How an antibody might hold a TIGR04076 family protein: questions and answers

The surface covered here is a patch of strands and loops on a TIGR04076 family protein from Archaeoglobales. Its strands supply Glu8 to Glu11, Gly21 to Ser23, Lys63 to Tyr65, Arg67, Ser79, Leu81 and Lys83. Its loops add Gly12, Ala16 to Lys20, Ile35, Pro36, Leu59, Thr61 and Glu62. Lysines are plentiful, acids sit among them, and greasy spots lie at Ile35, Leu59 and Leu81.

Target sequence: MRLCITVEKVEGTCAAGYKKGDSFYFENFLVKSEIPVCIHALSAMQNIIYALSHGINPLGTEKVYVRCPDPGGSLGAGSVLFKINIESVVDD

The binder is an antibody Fv, numbered sequentially along each chain. At the start, its heavy chain covers Lys9, the Lys63 to Arg67 strand and Leu81, while its light chain covers Lys9 and the stretch from Gly17 to Ser23.

Starting design, the first baseline: VH: QVQLVQSGAEVKKPGSSVKVSCKASGYTFTDGNMNWVRQAPGQGLEWMGWIQLLMGFTYYNPKFKGRVTITADKSTSTAYMELSSLRSEDTAVYYCARDEDDYDMDYWGQGTTVTVSS VL: DIVMTQSPDSLAVSLGERATINCRSSQSLQTLNGLNMLEWYQQKPGQPPKLLIYKASNRASGVPDRFSGSGSGTDFTLTISSLQAEDVAVYYCFHDVGDTDTFGGGTKVEIK

Predicted starting complex, target first:
């Protein structure tokens, strides 16, 4: 199983430069990314990532959403909405 | 088959409000977002806002933020757009359009004509 | 926020000839992953818009091969390689990367 984290919406200015469509992954206790991953974004989603990685889904849905308050919050500028998709990785 | 069916045409007086519905079928309603787009007669397309259907997050075009409210009812798979304090320039066709995963606005409703006249 | 400028406003092309529509954005539409988040929509008379192209160059399902998108950053092009009668429509570019999602002003394509 891996989690795909995708930017769904940016409101205001994002210091990390995220735009809708930017993505990174969580697999086997590791963040795998070709782009910078904001530590505030990880802090905002770490509890839900931990639960999903252990098969606990609070909403029971394929997709989970997390709003990160911080890329714009310290400047009063905005927020980023992340979508987390649960992907099955076939070992074959 | 994905289908978006909107409520019927409306004739309204200036200063009143209109609420347009958009009933979705053929997919899991909460898997995506619902956009609202309008088009005045002879004019281009204008994005009004959208709602993330699982959690209810809304995002509005600042042009409309004070007058537009976008809501949804998960139990009926229906999205709503309410525009208040109507003016004659609000006369337009109003569309709902879903988006999901890889693209914006891949399926559109048939449109709802709203006419604002004194 | 991001201004979208389409050119030309209208275009008359003979059947079977190539039609070219341009869209420019005031800011880059390129993501950190290198995706170009620009879409093209077709609106035929009396119909709702239809998605043609997403991520600048990918055809949506059921869109004929004669439609292609290209460009990156701030400059994008929709090409109809061989215009058919059913392609008479207004074409809009669209982005969703800023605070406000925005359509271009539209380009009307007619048969010469």
């Amino acid at each position: 199983m891996r989690l795909c984290i995708t930017v769904e919406k940016v409101e205001g200015t994002c210091a990390a430069g995220y735009k809708k469509g930017d993505s990174f992954y969580f697999e086997n206790f590791l963040v795998k990314s070709e782009i910078p991953v904001c530590i505030h974004a990880l802090s905002a989603m770490q509890n839900i990532i931990y639960a999903l990685s252990h098969g606990i889904n609070p909403l029971g849905t394929e997709k989970v959403y997390v709003r990160c308050p911080d890329p714009g919050g310290s400047l009063g500028a905005g927020s980023v909405l992340f979508k987390i998709n649960i992907e099955s990785v076939v070992d074959d | 088959q994905v289908q978006l069916v909107q409520s019927g045409a409306e004739v309204k007086k200036p200063g009143s409000s209109v609420k347009v519905s958009c009933k979705a079928s053929g997919y899991t309603f909460t898997d995506g977002n619902m956009n609202w787009v309008r088009q005045a007669p002879g004019q281009g397309l204008e994005w009004m806002g959208w709602i993330q259907l699982l959690m209810g997050f809304t995002y509005y075009n600042p042009k409309f933020k004070g007058r537009v409210t976008i809501t949804a009812d998960k139990s009926t798979s229906t999205a709503y757009m309410e525009l208040s304090s109507l003016r004659s320039e609000d006369t337009a066709v109003y569309y709902c359009a879903r988006d999901e995963d890889d693209y914006d606005m891949d399926y559109w409703g048939q449109g709802t004509t709203v006419t604002v006249s004194s | 926020d991001i201004v979208m400028t389409q050119s030309p406003d209208s275009l008359a092309v003979s059947l079977g000839e190539r039609a070219t529509i341009n869209c420019r954005s005031s800011q880059s539409l390129q993501t950190l992953n290198g995706l170009n988040m620009l879409e093209w929509y077709q609106q035929k008379p009396g119909q709702p818009p239809k998605l043609l192209i997403y991520k600048a160059s990918n055809r949506a399902s059921g869109v004929p091969d004669r439609f292609s998108g290209s460009g990156s950053g701030t400059d994008f092009t929709l090409t109809i390689s061989s215009l058919q009668a059913e392609d008479v429509a207004v074409y809009y570019c669209f982005h969703d990367v800023g605070d406000t999602d925005t359509f271009g002003g539209g380009t009307k394509v007619e048969i010469k």

The structures and binding outcomes below are all computed from predicted interfaces; nobody has measured them. Each variant is compared with the current baseline, and replaces it only if predicted to bind better.

Q: I want to ask about glutamate in place of light-chain Leu32. This first-loop leucine packs against the target's Gly17, Tyr18, Asp22 and Ile35, and its backbone hydrogen-bonds to Asp22. Is the predicted binding going down?

A: Yes, it goes down, and by a large margin. The model finds no reliable placement for this variant, so there are no new contacts to read. A likely reason is that a charged side chain suits the greasy neighborhood of Ile35 poorly. The baseline stays.

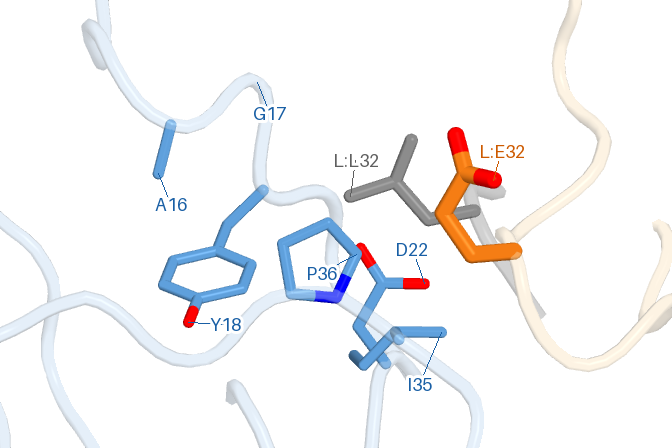
Glutamate in place of light-chain Leu32, near the target's Gly17, Tyr18, Asp22 and Ile35; the old side chain is gray, the new one orange and the target's residues blue. The close-ups each come from a single predicted structure, whose polar contacts are dashed; the description keeps to bonds found in a majority of the models.

Q: Could phenylalanine in place of heavy-chain Tyr59 give the binder a tighter hold on the target? This second-loop tyrosine packs on the target's Lys9, Glu11 and Leu81.

A: No, the predicted hold stays similar, and the baseline is kept. Phe59 still packs on Lys9 and Glu11 but loses Leu81. The substitution removes only a hydroxyl, so the aromatic ring probably does most of the work here.

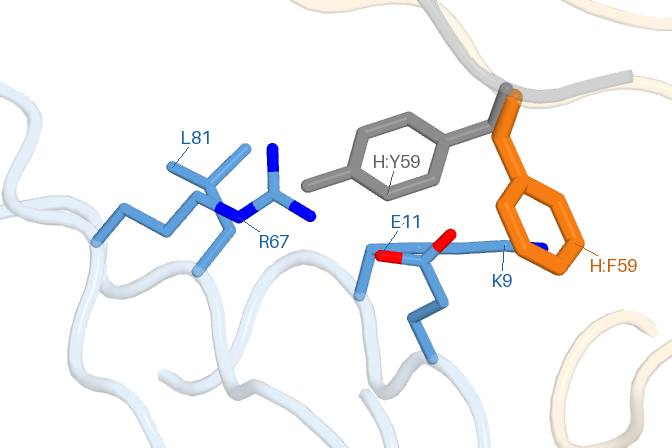
Phenylalanine in place of heavy-chain Tyr59, with the target's Lys9, Glu11, Arg67 and Leu81.

Q: Does asparagine in place of heavy-chain Asp99 weaken or strengthen the predicted association? This third-loop aspartate sits close to the target's Glu8, acid facing acid.

A: It does neither, so the baseline remains. Asn99 only grazes Lys20, while light-chain Met37 picks up a contact with Gly21. Removing the like charge brings no visible benefit, which suggests that the original repulsion costs little.

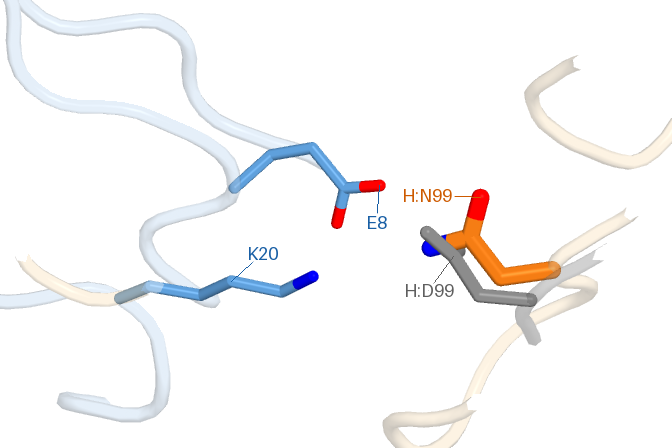
Asparagine in place of heavy-chain Asp99, with the target's Glu8 and Lys20.

Q: What is the likely effect of glycine in place of heavy-chain Asp99 together with asparagine in place of light-chain Asp96? Asp99 is the acid near Glu8; Asp96, in the third light-chain loop, packs on the target's Lys20 and forms a salt bridge with it.

A: Likely no real change, by prediction, and the baseline stands. Gly99 has no steady contact with the target, and Asn96 still packs on Lys20 but without the salt bridge. The pair is tolerated, perhaps because the packing on Lys20 survives.

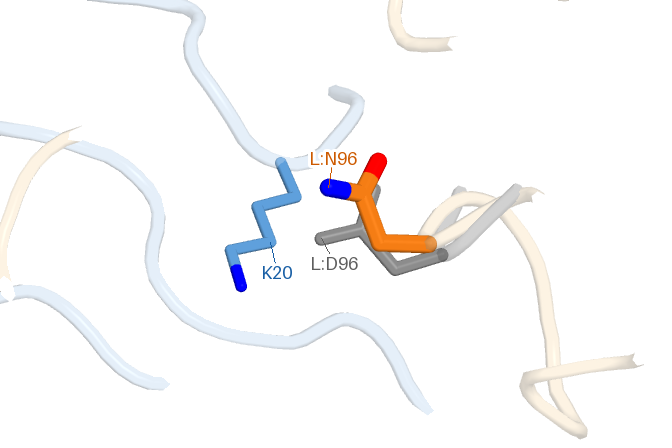
Asparagine in place of light-chain Asp96, with the target's Lys20.

Q: How would glutamate in place of heavy-chain Asp104 change the binder's engagement with the target? This third-loop aspartate forms a salt bridge with the target's Lys20.

A: It is predicted to leave engagement unchanged, so the baseline stays. Glu104 keeps the salt bridge with Lys20, though heavy-chain Asp101 loses its own with Lys83. The longer side chain carries the same charge, which probably explains the tie.

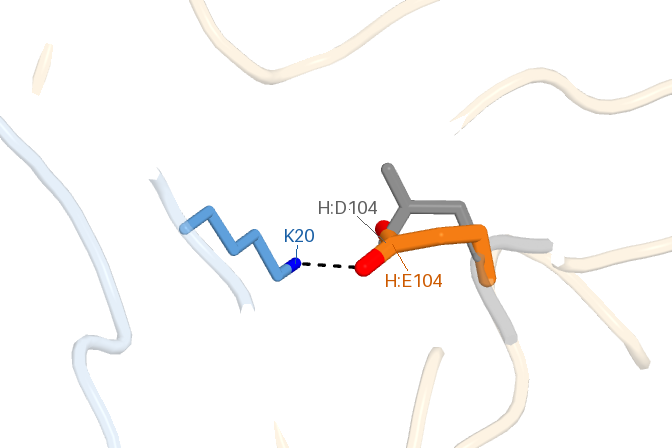
Glutamate in place of heavy-chain Asp104, with the target's Lys20.

Q: Evaluate asparagine in place of light-chain Thr31: better binder, worse binder, or equivalent? This first-loop threonine hydrogen-bonds to the target's Asp22.

A: Better binder, by prediction, and this variant becomes the baseline. Asn31 keeps the bond to Asp22, adds a side-chain hydrogen bond to the backbone of Lys20, and packs on Lys19 and Asp22. Nearby, light-chain Met37 gains Lys20 while Asn33 loses Ile35. The extra polar contact is a plausible source of the gain.

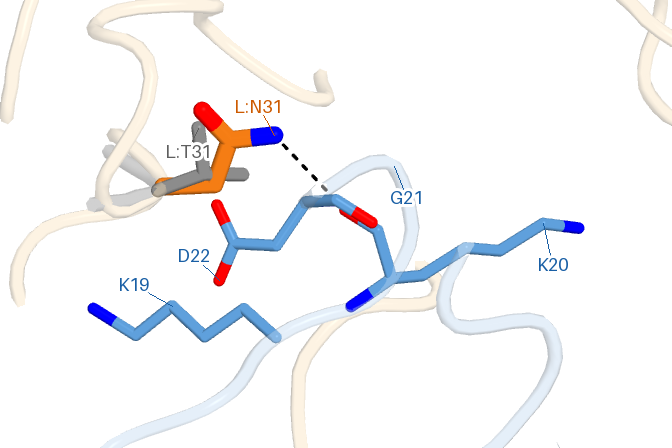
Asparagine in place of light-chain Thr31, with the target's Lys19, Lys20, Gly21 and Asp22.

Q: Next, glutamate in place of heavy-chain Gln52 comes with serine in place of light-chain Asp99. Gln52 packs on the target's Tyr65 and Leu81. Asp99 hydrogen-bonds through its backbone to Lys9 and through its side chain to the backbone of Gly12, on which it also packs. Is the predicted binding going down?

A: No, it stays level, and the baseline is unchanged. Glu52 keeps Tyr65 but loses Leu81, while Ser99 keeps both hydrogen bonds. Serine is small but still polar, which may be enough at that position.

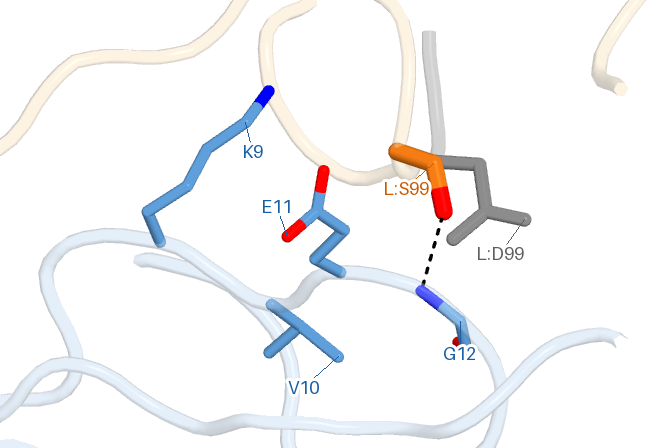
Serine in place of light-chain Asp99, with the target's Lys9, Val10, Glu11 and Gly12.

Q: Could glutamine in place of heavy-chain Asn33, joined by isoleucine in place of heavy-chain Phe57, give a tighter hold? Asn33 hydrogen-bonds to the target's Glu8, and Phe57 packs on Arg67 and Leu81.

A: No, the predicted hold stays similar, and the baseline is kept. Gln33 still bonds to Glu8, but Ile57 makes only slight contact with Arg67 and Leu81. Heavy-chain Asp99 now forms a salt bridge with Lys20, which may offset the lost packing.

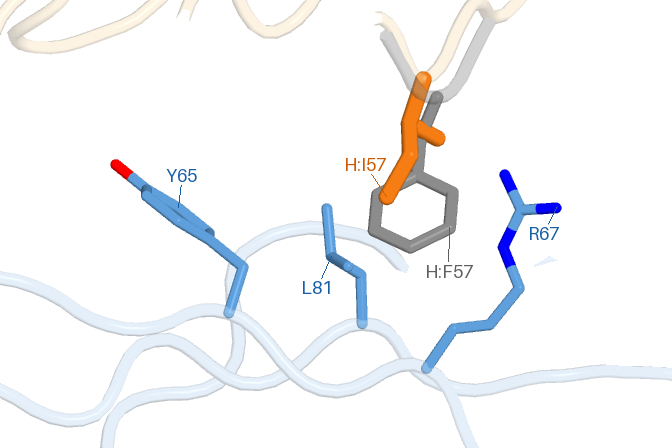
Isoleucine in place of heavy-chain Phe57, with the target's Tyr65, Arg67 and Leu81.

Q: Does aspartate in place of light-chain Asn31 weaken or strengthen the predicted association? Asn31 now packs on the target's Lys19 and Asp22, and bonds to Asp22 and the backbone of Lys20.

A: It weakens it greatly, so the baseline stays. The model gives no trustworthy placement, and so no new contacts. The new negative charge would probably be repelled by the target's Asp22.

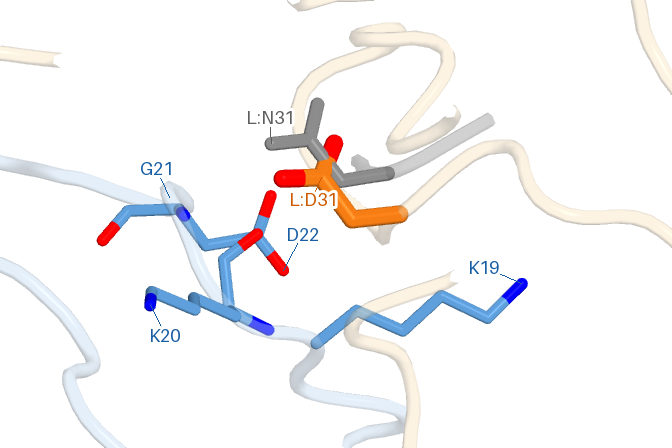
Aspartate in place of light-chain Asn31, laid onto the earlier design's pose, with the target's Lys19, Lys20, Gly21 and Asp22.

Q: What is the likely effect of glutamine in place of heavy-chain Tyr59 together with threonine in place of light-chain Asn31? Tyr59 packs on the target's Lys9, Glu11 and Leu81 and hydrogen-bonds to Arg67; Asn31 has the contacts just described.

A: Likely a large loss in binding, by prediction, and the baseline is kept. Gln59 reaches only Lys9, and Thr31 keeps Asp22 but gives up Lys19 and Lys20. Losing the aromatic ring may hurt, as may undoing the asparagine, but the pair cannot be separated.

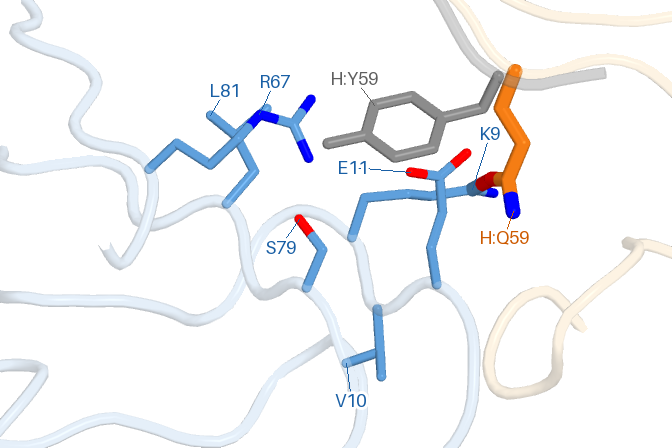
Glutamine in place of heavy-chain Tyr59, with the target's Lys9, Glu11, Arg67, Ser79 and Leu81.

Q: How would threonine in place of light-chain Ser28, combined with proline in place of light-chain Leu32, change engagement? Ser28 hydrogen-bonds through its backbone to the target's Lys19. Leu32 packs on Gly17, Tyr18, Asp22 and Ile35, with a backbone bond to Asp22.

A: It is predicted to weaken engagement greatly, and the baseline stays. Thr28 barely meets Lys19, while Pro32 packs on Lys19 and Asp22 but misses Ile35. Light-chain Asp101 also loses its salt bridge with Lys9. The lost greasy contact is a likely contributor, though the two substitutions came together.

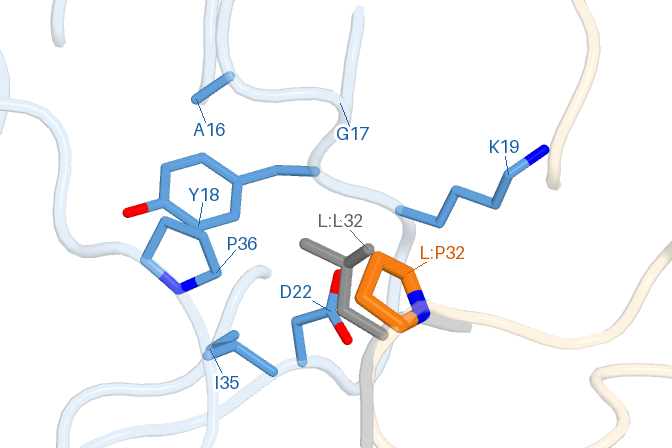
Proline in place of light-chain Leu32, with the target's Gly17, Tyr18, Lys19, Asp22 and Ile35.

Q: Evaluate glutamine in place of heavy-chain Met55 with serine in place of light-chain Asp96: better, worse, or equivalent? Met55 packs on the target's Tyr65; Asp96 packs on Lys20 and forms a salt bridge with it.

A: Better binder, by prediction, and the pair joins the baseline. Gln55 packs on Leu59 and Tyr65, and its side chain hydrogen-bonds to the backbone of Tyr65. Ser96 hardly meets Lys20. The new polar contact at Tyr65 may help, but neither substitution was tested alone.

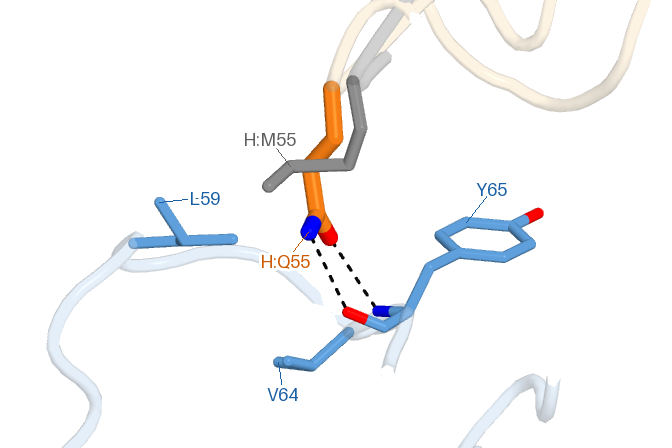
Glutamine in place of heavy-chain Met55, with the target's Leu59, Val64 and Tyr65.

Q: Take leucine in place of light-chain Asp99, which hydrogen-bonds through its backbone to the target's Lys9, through its side chain to the backbone of Gly12, and packs on Glu11. Does the predicted binding go down?

A: No, it stays level, and the baseline holds. Leu99 keeps only the packing on Glu11. Elsewhere, heavy-chain Tyr59 gains a hydrogen bond to Ser79, but heavy-chain Asn33 loses Glu8. With several contacts gone, the contact picture does not explain the tie.

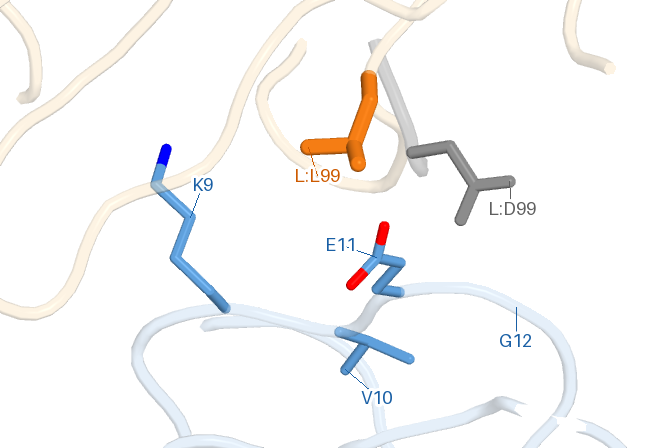
Leucine in place of light-chain Asp99, with the target's Lys9, Val10, Glu11 and Gly12.

Q: Could glycine in place of light-chain Asn33 tighten the hold? Asn33 hydrogen-bonds through its backbone to the target's Asp22 and through its side chain to the backbone of Ser23.

A: No, the predicted hold stays similar, so the baseline remains. Gly33 keeps the backbone bond to Asp22 and loses the one to Ser23, while light-chain Asn31 packs on Lys19. The side chain at 33 seems to matter little.

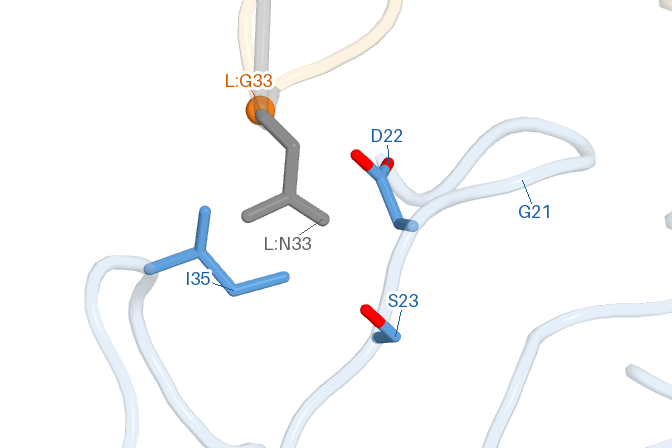
Glycine in place of light-chain Asn33, with the target's Gly21, Asp22, Ser23 and Ile35.

Q: Does phenylalanine in place of heavy-chain Leu54, paired with threonine in place of light-chain Ser28, weaken or strengthen the association? Leu54 packs on the target's Thr61 and Tyr65; Ser28 bonds through its backbone to Lys19.

A: Neither, by prediction, and the baseline is kept. Phe54 packs on Leu59 and Thr61 instead, and Thr28 just grazes Lys19. Heavy-chain Asn33 switches its hydrogen bond from Glu8 to Tyr65. One greasy side chain replaces another at 54, which may be why little changes.

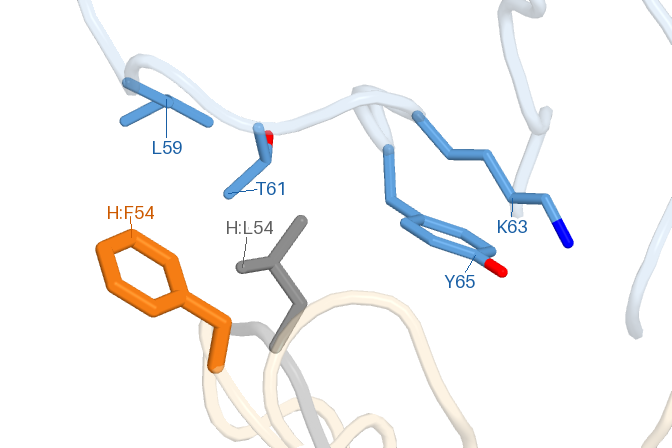
Phenylalanine in place of heavy-chain Leu54, with the target's Leu59, Thr61, Lys63 and Tyr65.

Q: What is the likely effect of leucine in place of heavy-chain Asp31 along with isoleucine in place of heavy-chain Asp101? Asp31 lightly touches the target's Lys63, and Asp101 forms a salt bridge with it.

A: Likely a loss in binding, by prediction, so the baseline stays. Leu31 makes a backbone hydrogen bond to Lys63, but Ile101 has no steady contact. Removing acids beside a lysine is a plausible cause, though the shares of the two are unknown.

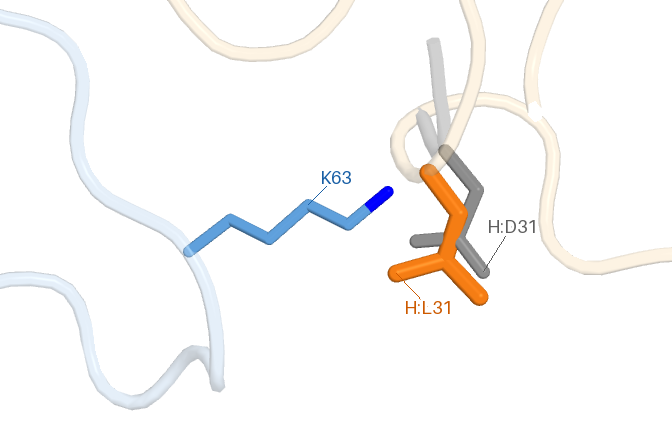
Leucine in place of heavy-chain Asp31, with the target's Lys63.

Q: How would aspartate in place of light-chain Ser96, plus isoleucine in place of light-chain Gly98, change engagement? Ser96 scarcely meets the target's Lys20, and Gly98 hydrogen-bonds through its backbone to Lys9.

A: It is predicted to leave engagement unchanged, and the baseline stands. Asp96 regains its packing and salt bridge with Lys20, and Ile98 packs on Val10 and Lys19. New backbone bonds link light-chain Val97 to Lys20 and Asp99 to Val10. These added contacts do not explain the absence of a gain.

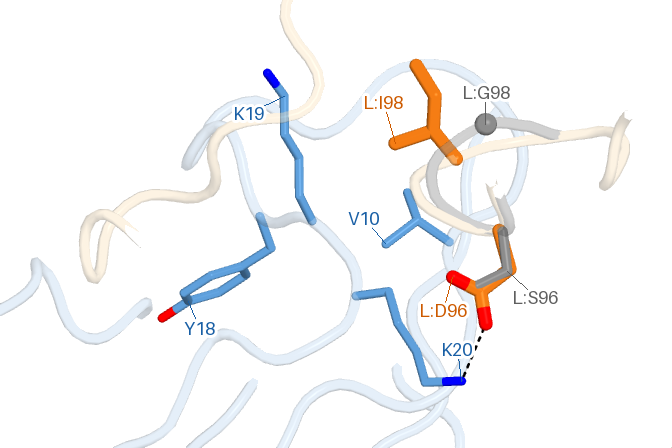
Isoleucine in place of light-chain Gly98 and aspartate in place of light-chain Ser96, with the target's Val10, Tyr18, Lys19 and Lys20.

Q: Evaluate proline in place of heavy-chain Leu53 with valine in place of light-chain Gly98: better, worse, or equivalent? Leu53 has no steady contact with the target; Gly98 has its backbone bond to Lys9.

A: Better binder, by prediction, and this variant becomes the baseline. Pro53 still makes no steady contact. Val98 packs on Val10 and Lys19, with the same new backbone bonds from Val97 and Asp99. The greasy packing may help, but isoleucine made it too without a gain, so the cause stays open.

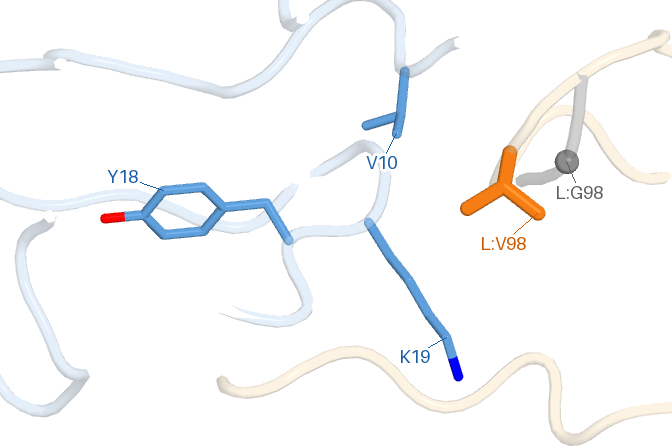
Valine in place of light-chain Gly98, with the target's Val10, Tyr18 and Lys19.

That last baseline is the best design overall, predicted to bind far better than the start. It carries heavy-chain Pro53 and Gln55, and light-chain Asn31, Ser96 and Val98.

Final design: VH: QVQLVQSGAEVKKPGSSVKVSCKASGYTFTDGNMNWVRQAPGQGLEWMGWIQPLQGFTYYNPKFKGRVTITADKSTSTAYMELSSLRSEDTAVYYCARDEDDYDMDYWGQGTTVTVSS VL: DIVMTQSPDSLAVSLGERATINCRSSQSLQNLNGLNMLEWYQQKPGQPPKLLIYKASNRASGVPDRFSGSGSGTDFTLTISSLQAEDVAVYYCFHSVVDTDTFGGGTKVEIK

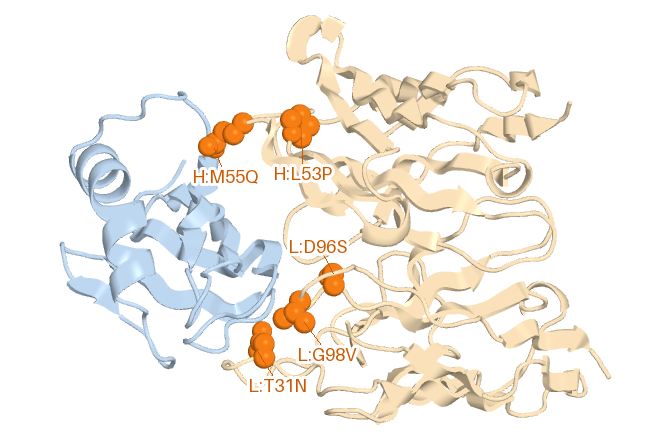
The whole final complex, with the target pale blue, the binder pale orange, and the side chains that differ from the start shown as orange spheres.

What does this target want from a binder? The predictions favor, most clearly, a snug first light-chain loop around Asp22. Position 31 favors a neutral polar side chain, with asparagine ahead of threonine; position 32 favors greasy leucine. An acid at either place is predicted to be very costly, and proline at 32 fared badly in company with another substitution.

On the heavy chain, the predictions favor an aromatic ring at 59, over Lys9 and Glu11; glutamine there was part of a large loss. Glutamine at 55 suits Tyr65, and valine at light-chain 98 suits Val10 and Lys19, but each arrived with a partner and shares the credit. Acids at heavy-chain 31 and 101, facing Lys63, look worth keeping, at least as a pair.

Other places are forgiving. Heavy-chain 104 accepts either acid against Lys20, and light-chain 33 and 99 tolerate quite different side chains. Light-chain 96 does not seem to need its salt bridge with Lys20. A visible contact, then, is a clue to binding and not a guarantee of it.